# Antibody substitutions against a bacterial thiazole biosynthesis protein

The only arginine in the target, a bacterial thiazole biosynthesis protein, sits in a short helix near strands rich in alanine and valine. The binder is an antibody Fv. All structures and outcomes here are computed, and none is measured.

Target: MILILNGQPCDTAAGTVAQLLDEKGIDADGTAVAVSEQVVPRSQWESTPLTEGVAVEILTAVQGG

Starting design: VH: EVQLQQSGGELAKPGASVKMSCKSSGYTLTNALIHWAKQAAGAGLEWIGYIIPETANTAYNAAFKGKATLAADKSSSTAYMAAAALTSEDSAVYYCAREDNNVIDYWGQGTTLTVSS VL: DVLMTQAPLTLPVSLGDQASISCRSSQALLSLVGINAVEWYLQKPGQSPALLIYKSKNLFSGVPDRFSGSGSGTDFTLKISRVEAEDLGVYYCFQGLFVPFTFGGGTKLEIK

The predicted pose of the binder on its target:
Amino acid sequence: MILILNGQPCDTAAGTVAQLLDEKGIDADGTAVAVSEQVVPRSQWESTPLTEGVAVEILTAVQGG
Amino acid sequence: EVQLQQSGGELAKPGASVKMSCKSSGYTLTNALIHWAKQAAGAGLEWIGYIIPETANTAYNAAFKGKATLAADKSSSTAYMAAAALTSEDSAVYYCAREDNNVIDYWGQGTTLTVSS
Amino acid sequence: DVLMTQAPLTLPVSLGDQASISCRSSQALLSLVGINAVEWYLQKPGQSPALLIYKSKNLFSGVPDRFSGSGSGTDFTLKISRVEAEDLGVYYCFQGLFVPFTFGGGTKLEIK
């Protein structure tokens, strides 16, 4: 499917937020995710489905800022 | 009413392991998460991790990976934390707490762990 | 890790005073649309923590309306309009957005 990841088209086989993070090799620690402008808590990443064309934002916390 | 009843205080020797419990009542455990936190004497709170009792999925503070292991038993509405290879730095009050609607709202009374020097 | 820095560390007050406690995060907690991820807890002497405010500004059930929370970006504030004796203890801010979740260092509210 094609979704919008951090403002860019992304072709993915992931069906959930958790699968997308795994596909991209993104460390779960220090990561926040929003889908359709709503925060998805880490505890809900495995149960949050992704649909065609959905906007996903992934943010990473950095030390000190 | 929502309650989390923690197991009694523990006295342990260095190098030992302990397992403490957190029994939930007044709500359906499978609709919630259980968090654990450490508070050493005179110190603030440090988040250890959570468990999702429905799926057994966990997340840990990296500082506690290899130290703490979280588990849950849905049939008894009880969450557990085991701590291994104990040192005096593990002496603290340990809390369990419920997360509902993405917010930690109710806390257990705490379990005091004392590791002899 | 997201550091939560509280000020002041000790806040001496007289009963009836207004009190203000600040919490600063090392990372913006509002960069995602419409979600505040800061909680405030009170730990009274000899007790476990109790939730006061969730999602930066919402009062938890049973919490008096003399408590209020606000914040944006990295700066969050808890206010007590008129301090009562039952309000004494240590206040912690908390972020539950980025693992590891982190508490502030605490602010002790005490009688001067």
């Amino acid at each position: 499917m094609i979704l919008i990841l951090n403002g860019q088209p992304c072709d993915t086989a992931a069906g959930t937020v958790a699968q997308l993070l795994d596909e991209k090799g993104i460390d779960a620690d220090g990561t926040a995710v929003a889908v359709s402008e709503q925060v998805v808590p880490r505890s809900q990443w495995e149960s949050t489905p992704l649909t065609e064309g959905v906007a996903v934002e992934i943010l990473t916390a950095v030390q000190g800022g | 009413e929502v309650q989390l009843q923690q197991s009694g205080g523990e006295l342990a020797k260095p190098g030992a392991s302990v397992k403490m419990s957190c029994k939930s009542s007044g709500y359906t455990l499978t609709n919630a998460l259980i968090h654990w936190a450490k508070q050493a004497a005179g110190a603030g709170l440090e988040w250890i991790g959570y468990i999702i009792p429905e799926t057994a999925n966990t997340a840990y503070n990296a500082a506690f990976k290899g130290k703490a292991t979280l588990a849950a038993d849905k049939s008894s509405s009880t969450a557990y934390m085991a701590a291994a290879a104990l040192t005096s730095e593990d002496s603290a009050v340990y809390y369990c707490a419920r997360e509902d609607n993405n917010v930690i709202d109710y806390w257990g009374q705490g379990t005091t762990l004392t590791v002899s020097s | 890790d997201v550091l939560m820095t509280q000020a002041p560390l000790t806040l001496p007050v007289s009963l009836g005073d207004q009190a203000s406690i600040s919490c600063r995060s090392s990372q913006a907690l509002l960069s995602l649309v419409g979600i505040n991820a800061v909680e405030w807890y009170l730990q009274k002497p000899g007790q476990s923590p109790a939730l006061l405010i969730y999602k930066s500004k919402n009062l938890f059930s049973g919490v008096p309306d003399r408590f209020s929370g606000s914040g944006s970006g990295t700066d969050f504030t808890l206010k007590i309009s008129r301090v009562e004796a039952e309000d004494l203890g240590v206040y912690y801010c908390f972020q539950g957005l980025f693992v590891p979740f982190t508490f502030g260092g605490g602010t002790k509210l005490e009688i001067k």

Numbering is sequential along each chain. Binder residues are labelled heavy or light, and unlabelled residues belong to the target. Each mutant is compared with its parent, the best design so far.

## 1. Light 29 and 30

Light L29->F + L30->W alters CDR-L1 in a starting design that the model cannot place reliably. According to the structural model, the pair increases binding, and it is kept. Light W30 lies against A32, V33, A34, V39, E57 and L59, while light F29 makes no lasting contact. The broad indole plausibly anchors the binder on this largely nonpolar patch.

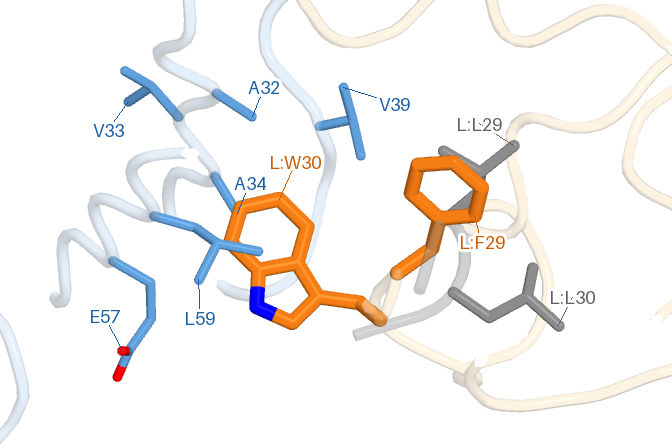
Light L29->F + L30->W near A32, V39 and L59, with old side chains gray, new ones orange and target residues blue. Only one of the repeated predictions is pictured each time, with dashes for its possible hydrogen bonds; the text follows the consensus of the predictions, so the two can differ.

## 2. Light 35 and 37

Light I35->T + A37->L replaces two CDR-L1 residues without steady contacts. The pair shifts predicted binding favorably and is carried forward. Light L37 meets V39 and P41, and light T35 grazes V39. Added nonpolar contact may outweigh a lost salt bridge between heavy K65 and D29.

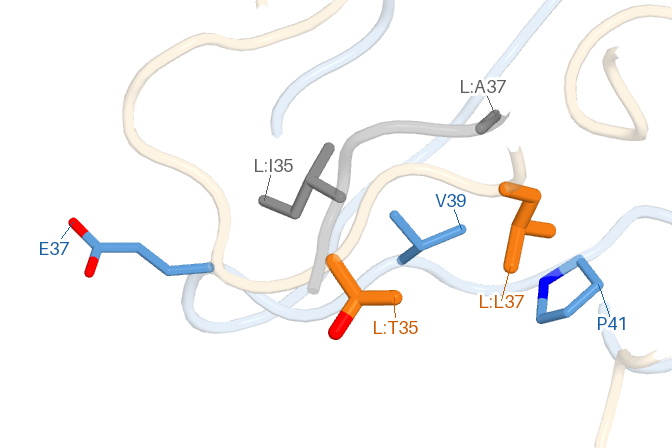
Light I35->T + A37->L beside E37, V39 and P41.

## 3. Heavy 50 and 57

Heavy Y50->N + N57->Y changes CDR-H2, where the tyrosine rests on S43 and hydrogen-bonds to its backbone, and the asparagine bonds to E46. In this model, the mutant appears far worse at binding. No reliable pose emerges, perhaps because asparagine lacks the tyrosine's reach.

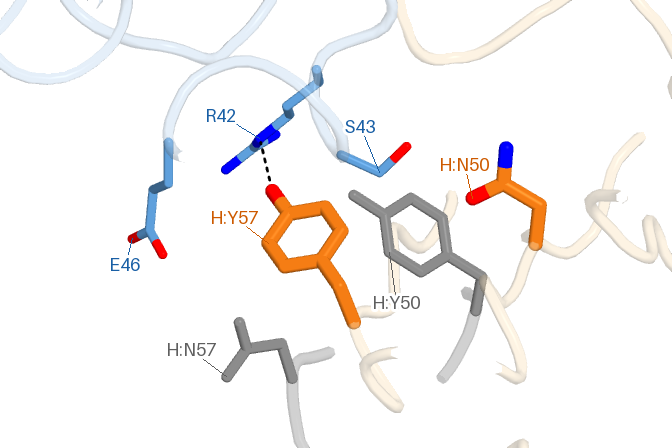
Heavy Y50->N + N57->Y near R42, S43 and E46.

## 4. Light 30 and 33

Light W30->R + V33->H replaces the indole on the strand patch and a valine that brushes Q38. The mutant is predicted to perform far worse than the parent. Its placement becomes uncertain, and a charged, flexible arginine probably suits the patch poorly.

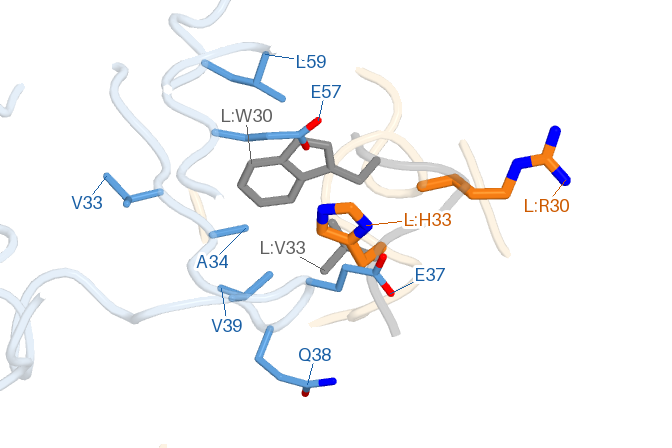
Light W30->R + V33->H near A34, Q38, V39 and L59.

## 5. Heavy 99 and light 98

Heavy E99->I + light F98->W changes a CDR-H3 glutamate that grazes S43 and a CDR-L3 ring contacting G30, T31, A32, L59 and A61. Predicted binding deteriorates sharply. The model finds no dependable pose; tryptophan may be too bulky here, though either substitution could be responsible.

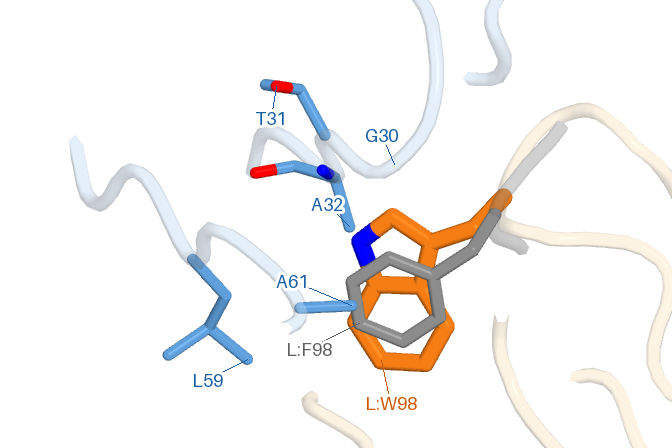
Light F98->W, laid onto the parent's pose, near G30, A32, L59 and A61.

## 6. Light 30 and 34

Light W30->I + G34->N exchanges the indole on the strands and a glycine with no stable contact. The pair produces much looser modelled binding. Light I30 retains only L59, light N34 skims E37 and Q38, and light V33 gains V39. Hydrophobicity without the ring's breadth seems insufficient.

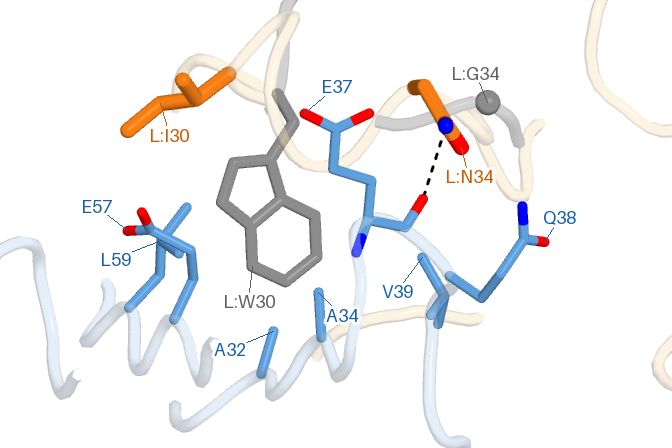
Light W30->I + G34->N near E37, Q38, V39 and L59.

## 7. Heavy 29, 32, 33 and 52

Heavy L29->F + A32->L + L33->D + I52->S spans CDR-H1 and CDR-H2. The first two residues make no steady contact, heavy L33 grazes S43, and heavy I52 rests on it. According to the model, the set increases binding, and all four are kept.

Heavy D33 now hydrogen-bonds to S43, heavy S52 only brushes it, and heavy A59 meets R42. Bonds from heavy N57 to E46 and heavy N102 to Q44 disappear. A polar partner plausibly suits the serine, but no substitution is tested alone.

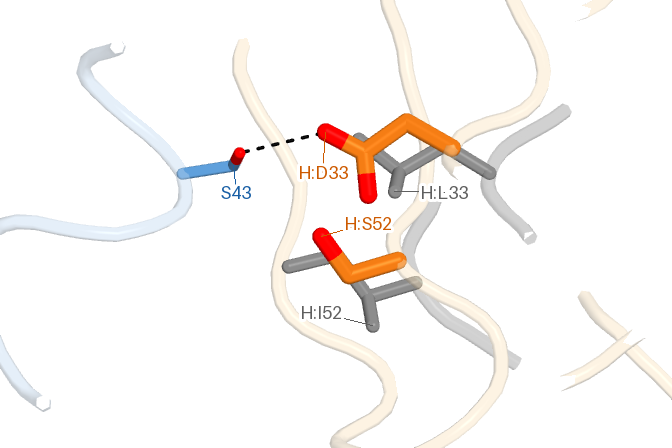
Heavy L33->D + I52->S beside S43.

## 8. Light 30 and 33

Light W30->D + V33->A replaces the indole on the strands and a valine now grazing E37. The pair shifts predicted binding unfavorably. Light D30 holds no contact, but light A33 meets E37 and light L32 moves onto A32, A34 and E57. This partial cover may explain why the loss is less severe than with arginine or isoleucine.

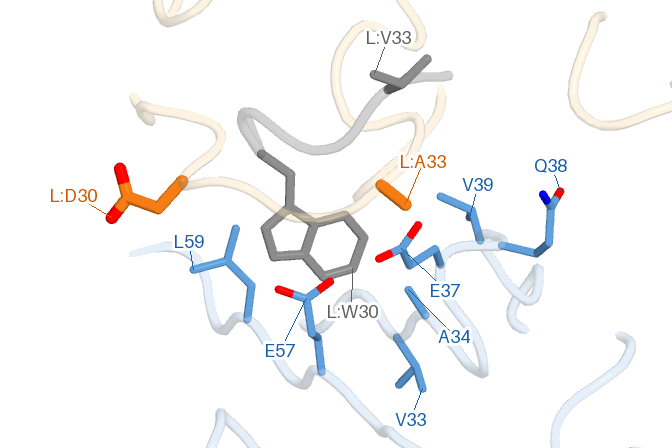
Light W30->D + V33->A near A34, E37, E57 and L59.

## 9. Light 37 and 98

Light L37->D + F98->Y changes a leucine now just touching V39 and the ring between G30 and L59. The mutant appears far worse at binding in the model. Light D37 still grazes V39, and light Y98 loses L59. Both substitutions add polarity beside nonpolar surface, a likely cost.

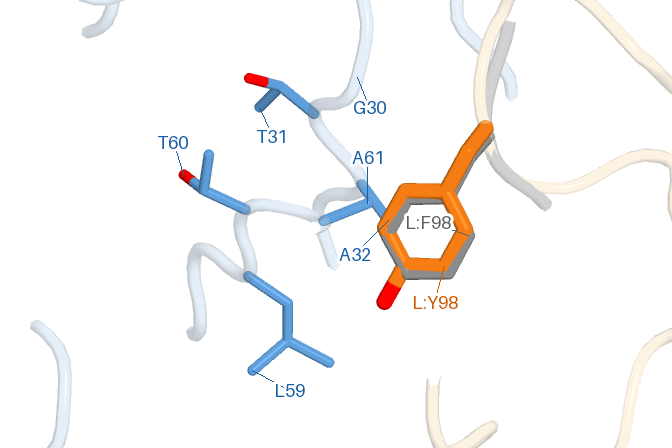
Light F98->Y near G30, A32, L59 and A61.

## 10. Light 57 and 96

Light K57->S + G96->N alters CDR-L2 and CDR-L3 residues that lack steady contacts. The mutant is predicted to outperform the parent and replaces it. Neither new residue engages the target, but heavy N102 gains a hydrogen bond to the V39 backbone, while heavy A59 leaves R42. The effect is presumably indirect.

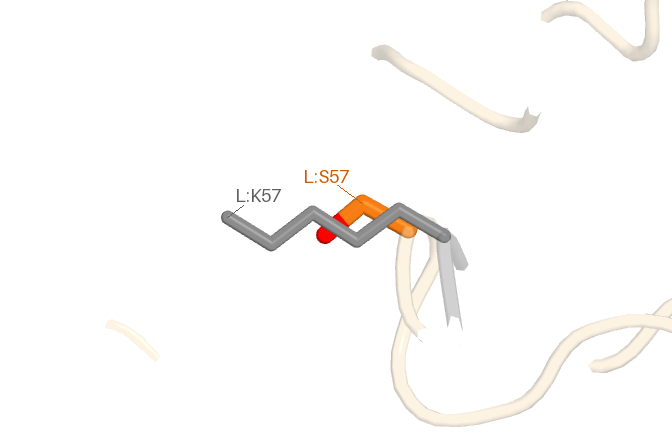
Light K57->S, with no target residue close enough to draw.

## 11. Heavy 102 and light 33

Heavy N102->S + light V33->I replaces the CDR-H3 asparagine that rests on and bonds to V39, and a valine now out of contact. Predicted binding remains comparable, and the parent stays. Heavy S102 only skims P41, light I33 makes no steady contact, and light D1 loses its backbone bond to Q63. Both hydrogen bonds therefore seem dispensable.

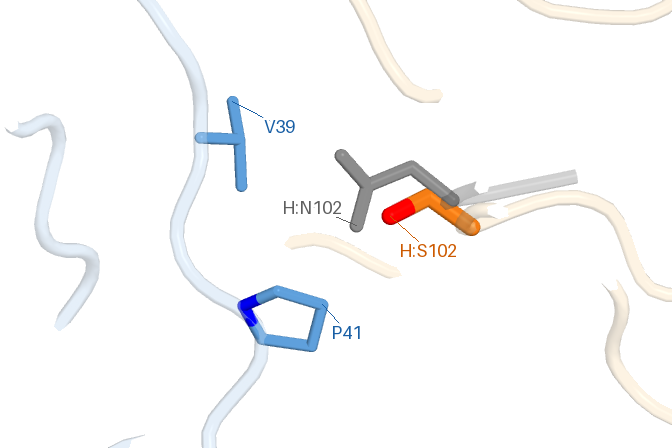
Heavy N102->S beside V39 and P41.

## 12. Heavy 50 and light 30, 37 and 97

Heavy Y50->D + light W30->K + L37->F + L97->I changes residues contacting, respectively, S43, the strand patch, V39, and both A32 and V39. The set produces far looser modelled binding. No credible pose remains, probably because charges replace two interface rings.

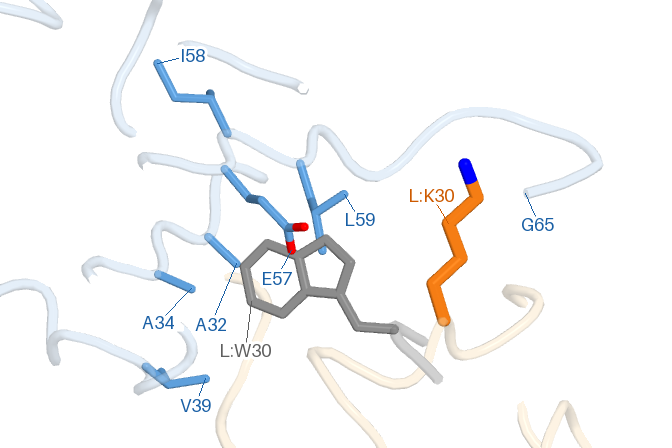
Light W30->K near A32, V39, E57 and L59.

## 13. Heavy 56 and 102, light 30 and 37

Heavy A56->G + N102->D + light W30->L + L37->Y replaces a noncontacting alanine and three residues that touch V39. According to the model, the set greatly decreases binding. Light L30 reaches only A32 and E57, and heavy D102 loses the backbone bond. Light Y37 keeps V39, but light T35 loses it. New contacts elsewhere with R42, E57 and Q63 apparently cannot offset the reduced cover of the patch.

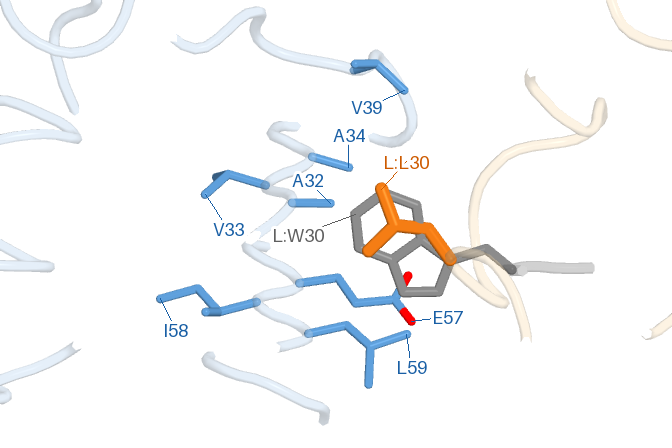
Light W30->L near A32, V39, E57 and L59.

## 14. Heavy 57 and light 98

Heavy N57->Q + light F98->Y changes an asparagine now out of contact and the ring spanning G30 to A32, L59 and A61. Predicted binding shifts very unfavorably. Heavy Q57 gains S43, but light Y98 loses G30 and T31, and light V99 leaves R42. Both mutants with this tyrosine fare badly, suggesting that its hydroxyl fits poorly.

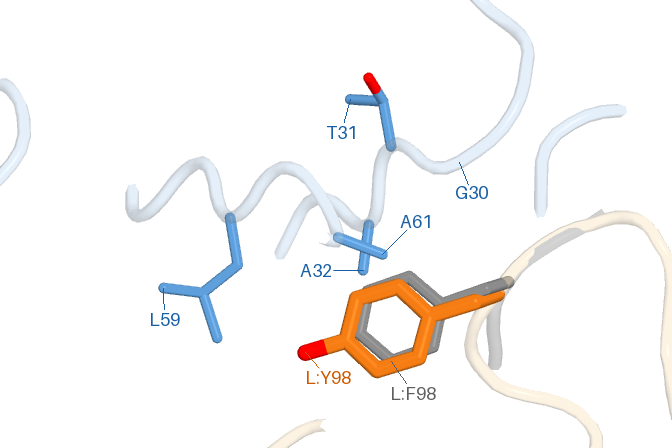
Light F98->Y near G30, T31, A32 and L59.

## 15. Heavy 102 and light 37

Heavy N102->T + light L37->Y replaces two residues lying against V39. In this model, the mutant appears far worse at binding. Heavy T102 only grazes P41, and light Y37 keeps V39 while light T35 again loses it. Since serine is tolerated at heavy 102, crowding by tyrosine is the likelier cause, though threonine may contribute.

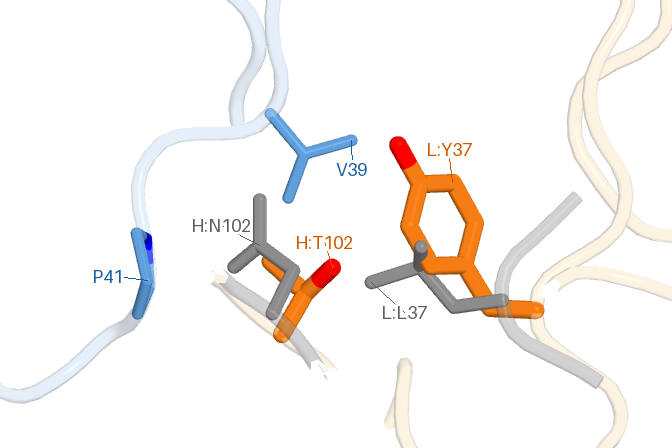
Heavy N102->T + light L37->Y beside V39 and P41.

## 16. Heavy 102 and light 98

Heavy N102->R + light F98->L replaces the asparagine on V39 and the ring between G30 and L59. The mutant is predicted to perform far worse than the parent. It cannot be placed with confidence; arginine may crowd V39, or leucine may underfill the ring's site.

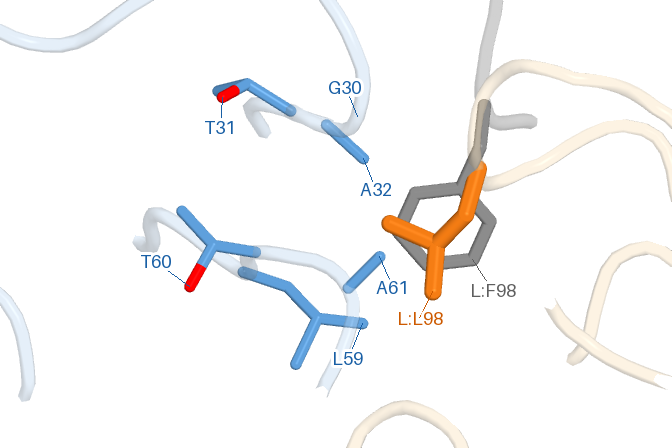
Light F98->L near G30, A32, L59 and A61.

## The best design

Mutant 10 is best overall, combining the substitutions of mutants 1, 2, 7 and 10. It is predicted to bind far better than the start, with a confidently modelled interface.

Final design: VH: EVQLQQSGGELAKPGASVKMSCKSSGYTFTNLDIHWAKQAAGAGLEWIGYISPETANTAYNAAFKGKATLAADKSSSTAYMAAAALTSEDSAVYYCAREDNNVIDYWGQGTTLTVSS VL: DVLMTQAPLTLPVSLGDQASISCRSSQAFWSLVGTNLVEWYLQKPGQSPALLIYKSSNLFSGVPDRFSGSGSGTDFTLKISRVEAEDLGVYYCFQNLFVPFTFGGGTKLEIK

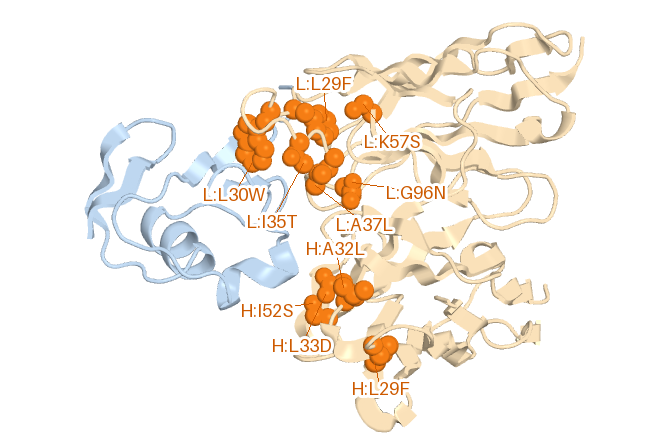
The final complex, with the target pale blue, the binder pale orange and changed side chains as orange spheres.

## What the target wants

The predictions favor two aromatic anchors: tryptophan at light 30 across A32, V33, A34, V39, E57 and L59, and phenylalanine at light 98 against G30, T31, A32, L59 and A61. Around V39 they favor modest side chains, with threonine at light 35, leucine at light 37 and 97, and asparagine or serine at heavy 102.

At the helix, the favored partners for S43 are heavy Y50 and D33, both hydrogen-bonding. Light V99 contacts R42 and pairs with the G30 backbone, while light Q27 and D1 hold the A61 to Q63 loop.

The predictions disfavor charged or aliphatic residues at light 30, tyrosine, tryptophan or leucine at light 98, aromatics or aspartate at light 37, and short polar residues at heavy 50. Because substitutions always come in groups, these preferences are inferred, and they are firmest for light 30 and 98.